# Redesigning a minibinder against a MazEF toxin

The target is the mRNA-degrading endonuclease toxin of the MazEF toxin-antitoxin module from Bacillota.

Target sequence: MSKREYEKEAIIDEKDQDKLINELNSIFPEIKKPFFKKTIDLIKNIPLLIKLHYNSKENKRLQSLDKNKLKQHPIRPTRGQIFNAEIGENIGSELSGNHLVIIMQNDQGNKLAEKVNVLPIEGDGNKGKRPIYEKLTNDDLEWGKIDKDPSRIVITNIMTLDKARLGIRIGKVKKTKMNEISRLLKGQLGL

Starting binder sequence: MLEKVAAYFKEKMPEVYKKLGGDAEKALSLFQQLTGSDDDDDSDEELLYALQYAKRHYDILYGR

Every structure and binding outcome here is a computer prediction, not a measurement.

1. Introduced into the starting binder, our first baseline, Q33→D + T35→D + D42→S + Y53→S produces a loss in predicted binding. The new D33 and D35 keep their backbone hydrogen bonds to target R169 and R76, respectively, and add salt bridges to them, while S42 gives up a bridge to R76. On the binder's fourth helix, Y53 lies against target N55, N59, P74 and I75; serine holds on to only N59 and P74. Losing the ring may outweigh the new charge pairs, though the swaps aren't tested separately. The baseline stays.

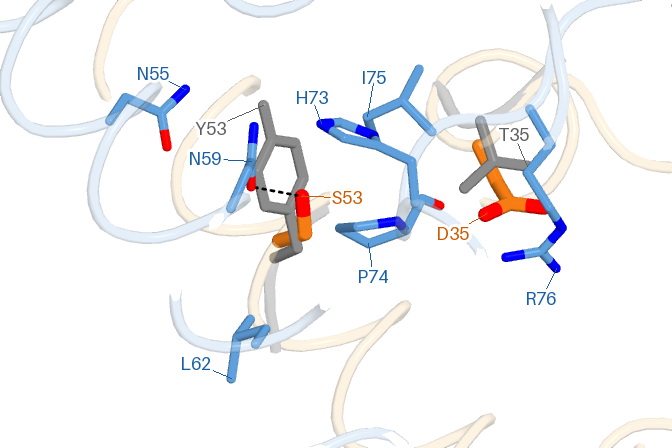
Y53→S and T35→D near target N59, P74 and R76, with old side chains in gray, new ones in orange and target residues in blue. These views use one predicted model apiece and draw its polar contacts as dashes; the discussion ignores those that don't recur across predictions.

2. Following R56→Y, the target is predicted to be bound far worse than by the baseline. The arginine, on the fourth helix, hydrogen-bonds to target N55, and with tyrosine there the binder can't be placed reliably. A stiff ring may be unable to reproduce the contact made by a long, flexible side chain. R56 stays.

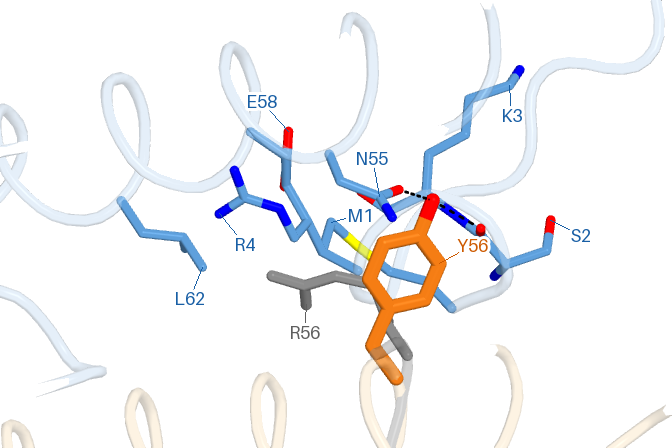
R56→Y beside target N55, E58 and L62.

3. G36→Q vs. the baseline: much weaker in the prediction. G36 sits in the loop after the binder's third helix, where its backbone hydrogen-bonds to target Q81 and R169. The variant has no dependable bound structure and is dropped. Glycine fits tight spaces and allows unusual backbone angles, and this loop plausibly needs one or both of those properties.

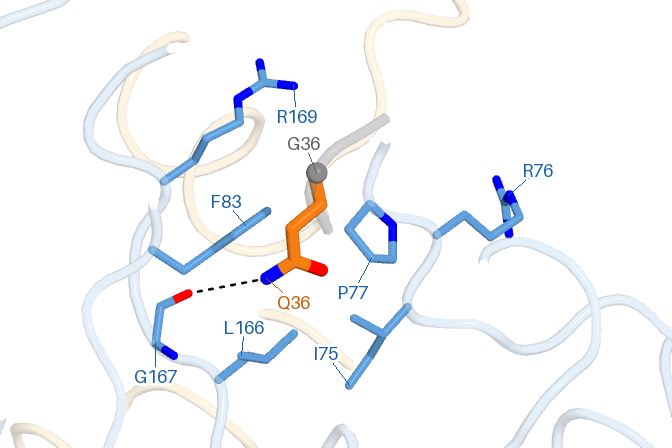
G36→Q among target R76, P77, F83 and R169.

4. I'd call E46→D neutral for predicted binding to the target. The glutamate, on the fourth helix, only grazes target K71 and Q72, whereas the shorter aspartate forms a salt bridge with K71. That brings no net benefit, perhaps because charged groups must give up favorable interactions with water in order to pair. The baseline keeps E46.

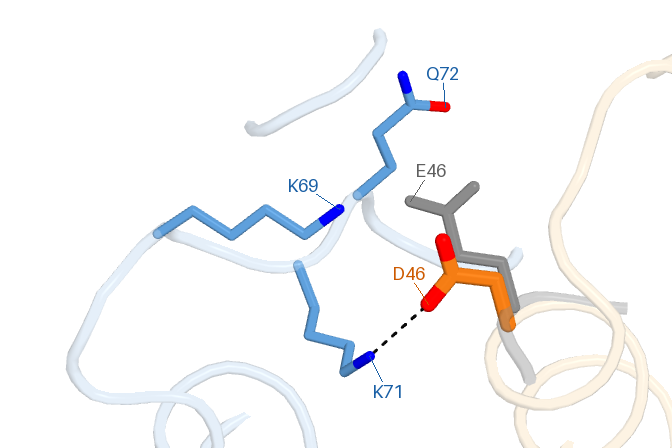
E46→D near target K69, K71 and Q72.

5. Introduced into the baseline, K55→A produces no net change in computed binding. Although this binder position lies on the same helix as Y53 and R56, neither lysine nor alanine makes a lasting contact with the target, which probably explains the indifference. The swap isn't kept.

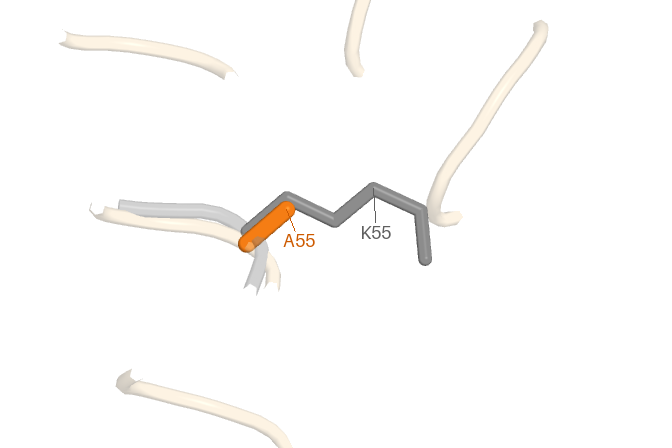
K55→A on the binder, with no target residue close enough to draw.

6. Following Q32→R + D42→F + E45→D + Y62→E, the target is expected to be bound far less well than by the baseline. Beforehand, binder Q32 and E45 have little or no contact, D42 pairs with target R76, and Y62 rests against target I168 and hydrogen-bonds to its backbone. No trustworthy complex emerges afterward. Putting a charge in place of the ring beside the greasy I168 is one suspect, and removing the D42 salt bridge is another. The set is discarded.

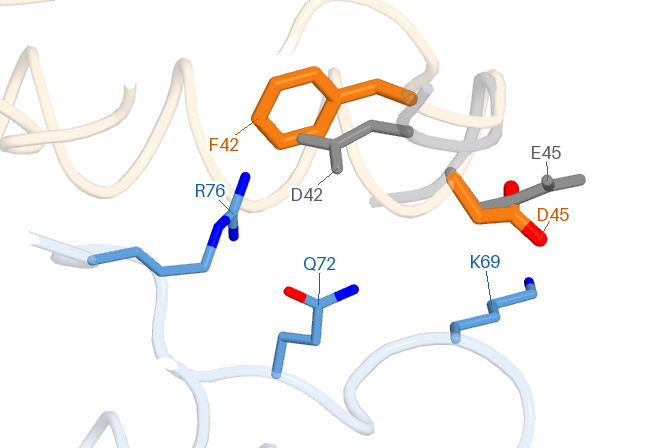
D42→F and E45→D near target K69, Q72 and R76, with the variant laid onto the baseline's pose.

7. G36→M + H57→L vs. the baseline: far weaker, as modelled. In the baseline, G36 bonds through its backbone to target Q81 and R169, while H57 touches target A164 and hydrogen-bonds to the backbone of L166. The variant's placement is too uncertain to read new contacts from. Given step 3, losing the glycine could be enough, so we learn little about leucine at 57. Neither swap goes forward.

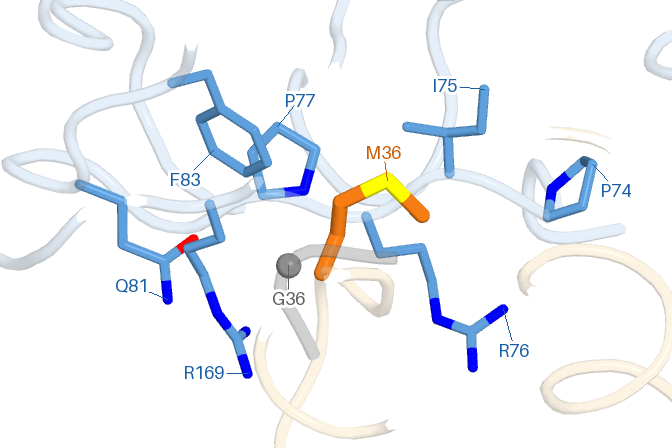
G36→M beside target R76, Q81, F83 and R169.

8. I'd call H57→T a winner for predicted binding. Threonine gives up the histidine's contact with target A164 and its bond to L166, and only skims N55, L166 and G167. The gains appear nearby: binder Y53 now meets target H73 and hydrogen-bonds to the A164 backbone, and binder T35 reaches target I75. In exchange, Y53 loses target N55, and binder Y49 loses its bond to target N59 and its contact with P74. The smaller residue may leave Y53 room to settle more favorably. This becomes the baseline.

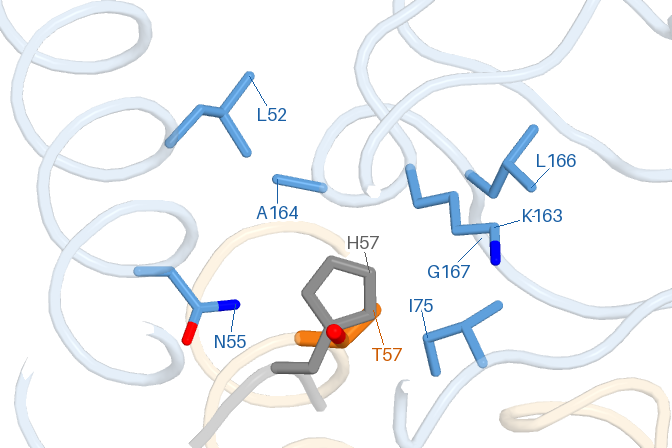
H57→T near target N55, A164, L166 and G167.

9. Introduced into the new baseline, Q33→L produces a large loss in predicted binding. Q33, on the third helix, leans on target I168 and makes a backbone-to-backbone hydrogen bond with R169. Leucine could in principle do both, yet the variant finds no convincing way to dock, so the contacts don't explain the loss. A polar side chain may simply be more suitable beside the charged R169. Q33 stays.

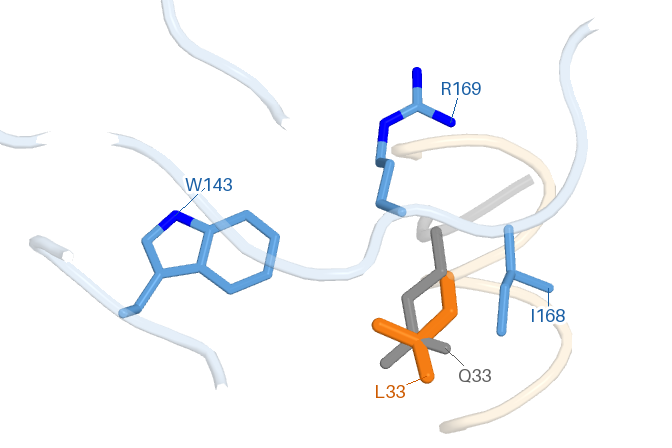
Q33→L beside target W143, I168 and R169.

10. Following L34→Q + S37→V + Y53→I + L61→M, the modelled binding is far worse than the baseline's. Binder S37 and L61 make only glancing contacts, but L34 gives target I168 a hydrophobic partner, and Y53 nestles against target N59, H73, P74 and I75 while bonding to A164. With no reliable structure for the variant, I can only suspect the added polarity at 34 and the missing ring and hydroxyl at 53. The baseline is unchanged.

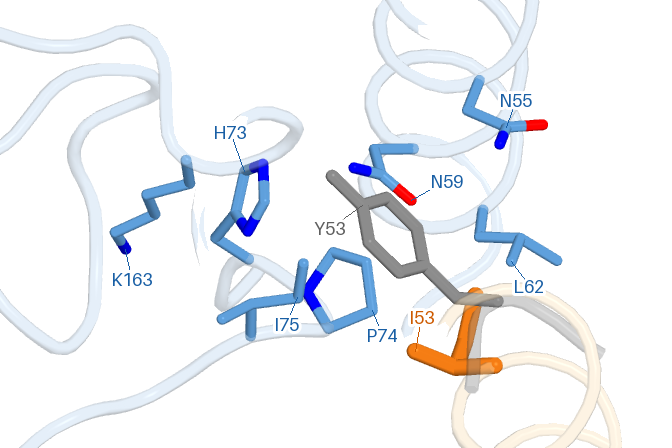
Y53→I among target N59, H73, P74 and I75.

11. Q32→R + A50→M vs. the baseline: stronger, by prediction. On the fourth helix, alanine 50 touches only target P74, while the longer methionine extends to R76 too. Binder E46 also comes to lie against R76 and forms a salt bridge with it, and binder Q33 adds a hydrogen bond to the backbone of target R169. The links from T35 to target I75 and from Y53 to target A164 lapse. Position 32 merely brushes R169 before and after, so methionine looks the likelier contributor, but neither swap is isolated. Both join the baseline.

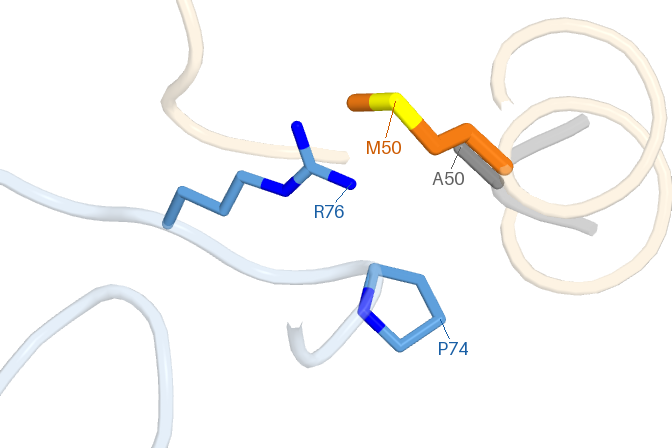
A50→M next to target P74 and R76.

12. I'd call D39→E neutral for computed binding. This loop residue forms a salt bridge with target K111 as either aspartate or glutamate, so the extra length seems to add little. Binder E46 loses its close fit against target R76, with no evident net cost. The baseline keeps D39.

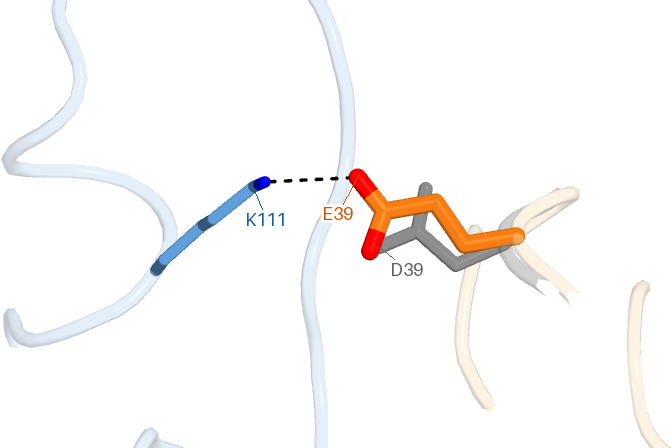
D39→E beside target K111.

13. Introduced into the baseline, K18→E + D39→E + D42→P + Q52→G produces a gain in predicted binding. Proline removes the salt bridge from position 42 to target R76, and position 39 switches from target K111 to R76. Binder positions 18 and 52 make no stable contact before or after. Elsewhere, Y53 regains its bond to target A164, Y49 settles against target N59, and R56 against target E58. Since D39→E alone is neutral, the gain appears to need at least one companion swap, perhaps proline reshaping the loop. All four are carried forward.

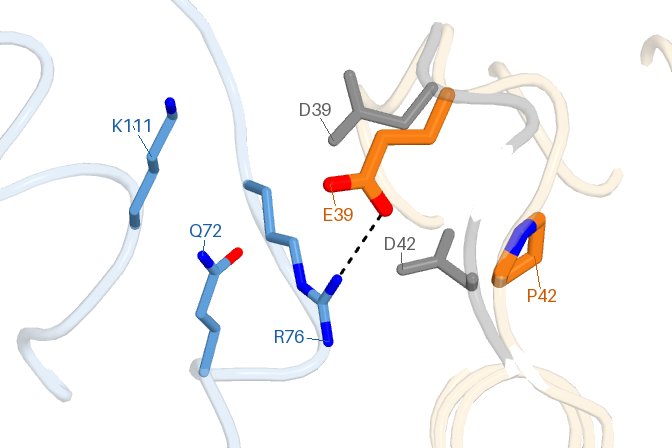
D39→E and D42→P near target Q72, R76 and K111.

14. Following Q33→I + Y53→E + R56→A + I60→A, the target is predicted to be bound much more poorly than by the baseline. All four original residues are well engaged: Q33 with target I168 and R169, Y53 with the patch around target P74, R56 with target N55 and E58, and I60 with target K51, L52 and N55. The variant has no credible bound position and is set aside. Stripping so much surface from the fourth helix probably hurts, and another hydrophobic residue at 33 echoes step 9, but no single swap can be blamed.

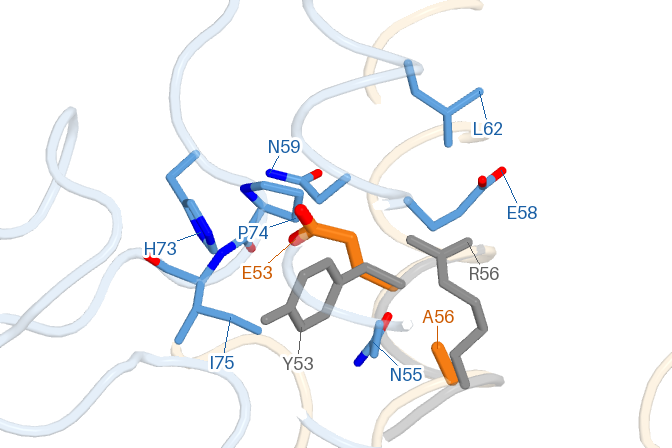
Y53→E and R56→A near target N55, E58, N59 and P74, with the variant laid onto the baseline's pose.

15. S37→D + E39→W vs. the baseline: much weaker in modelled binding. In the loop, position 37 loses its faint contact with target R76 and R169. Tryptophan trades the E39 salt bridge for contact with target L70, P74 and R76, and binder D38 picks up a bridge to R76. However, the backbone hydrogen bonds from binder T35 to target R76, and from G36 to target Q81 and R169, disappear. The new contacts seem a poor exchange for those anchors, and the baseline stands.

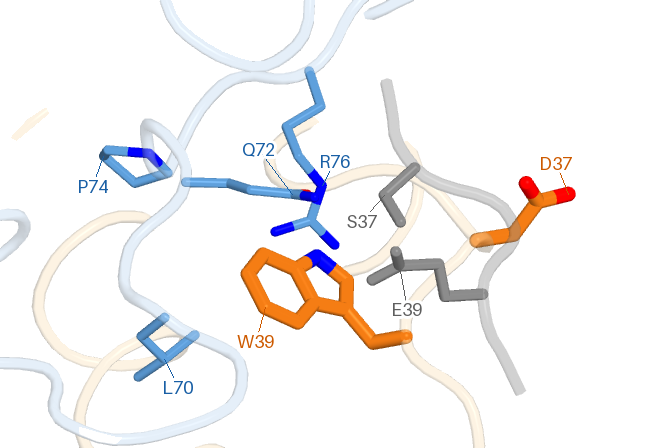
E39→W and S37→D near target L70, Q72, P74 and R76.

16. I'd call E45→W + E46→V + Y49→T + T57→Y a heavy loser for predicted binding. Tryptophan removes a negative charge close to target D66 and lies against D66 and R76. But valine loses the E46 salt bridge to R76, threonine loses the Y49 hydrogen bonds to target N59 and Q63, and Y57 finds no lasting partner. The binder shifts, with L34 leaving target I168 and M50 leaving target P74. These fourth-helix swaps together appear to unseat the wider interface, and none is kept.

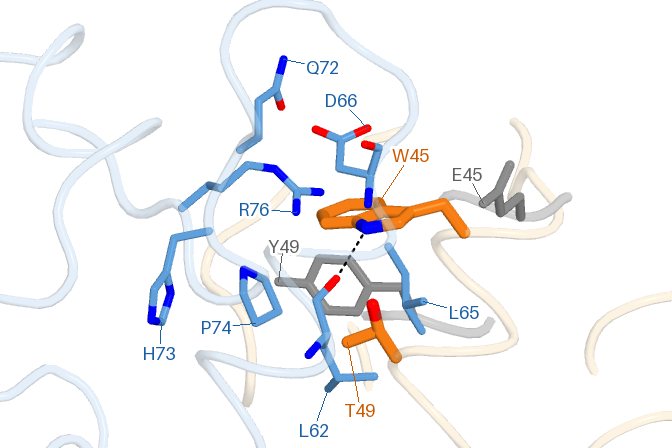
E45→W and Y49→T near target L62, D66, P74 and R76.

The best design overall comes from step 13 and carries K18→E + Q32→R + D39→E + D42→P + A50→M + Q52→G + H57→T. It is predicted to bind far better than the starting binder, and its interface is modelled with confidence.

Final binder sequence: MLEKVAAYFKEKMPEVYEKLGGDAEKALSLFRQLTGSDEDDPSDEELLYMLGYAKRTYDILYGR

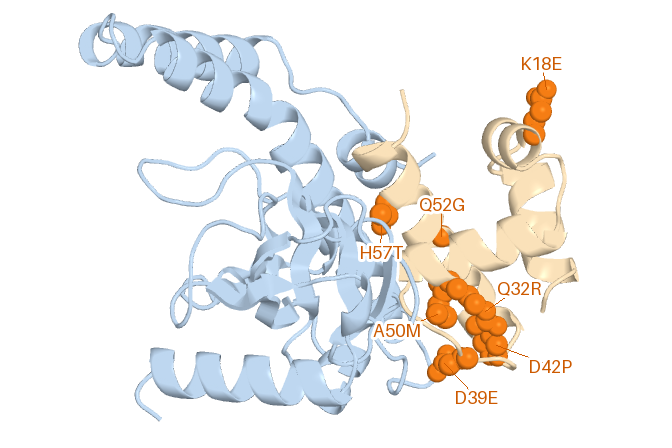
The whole final complex, with the target in pale blue, the binder in pale orange and side chains that differ from the start as orange spheres.

So what does this target want? The predictions favor a binder whose backbone at positions 33, 35 and 36 hydrogen-bonds to target R76, Q81 and R169. That stretch does best with glutamine at 33 and glycine at 36, while the hydrophobic L34 and the more distant, aromatic Y62 cover target I168. Acidic residues complement the target's arginines, with D38 pairing with R169, and E39 and E46 with R76.

Along the fourth helix, the favored design has tyrosines at 49 and 53 against target N59 and P74, a long hydrophobic side chain at 50 reaching P74 and R76, arginine at 56 for N55, and isoleucine at 60 for K51 and L52. At binder position 57, the smaller threonine is preferred to histidine.

The clearest things to avoid, each predicted to be very costly alone, are leucine at 33, glutamine in place of glycine at 36, and tyrosine at 56. Every combination that removes an interface tyrosine also fares worse, though the blame there is shared. Finally, the predictions don't favor extra salt bridges or bulky new contacts when they come at the expense of those rings or the backbone hydrogen bonds.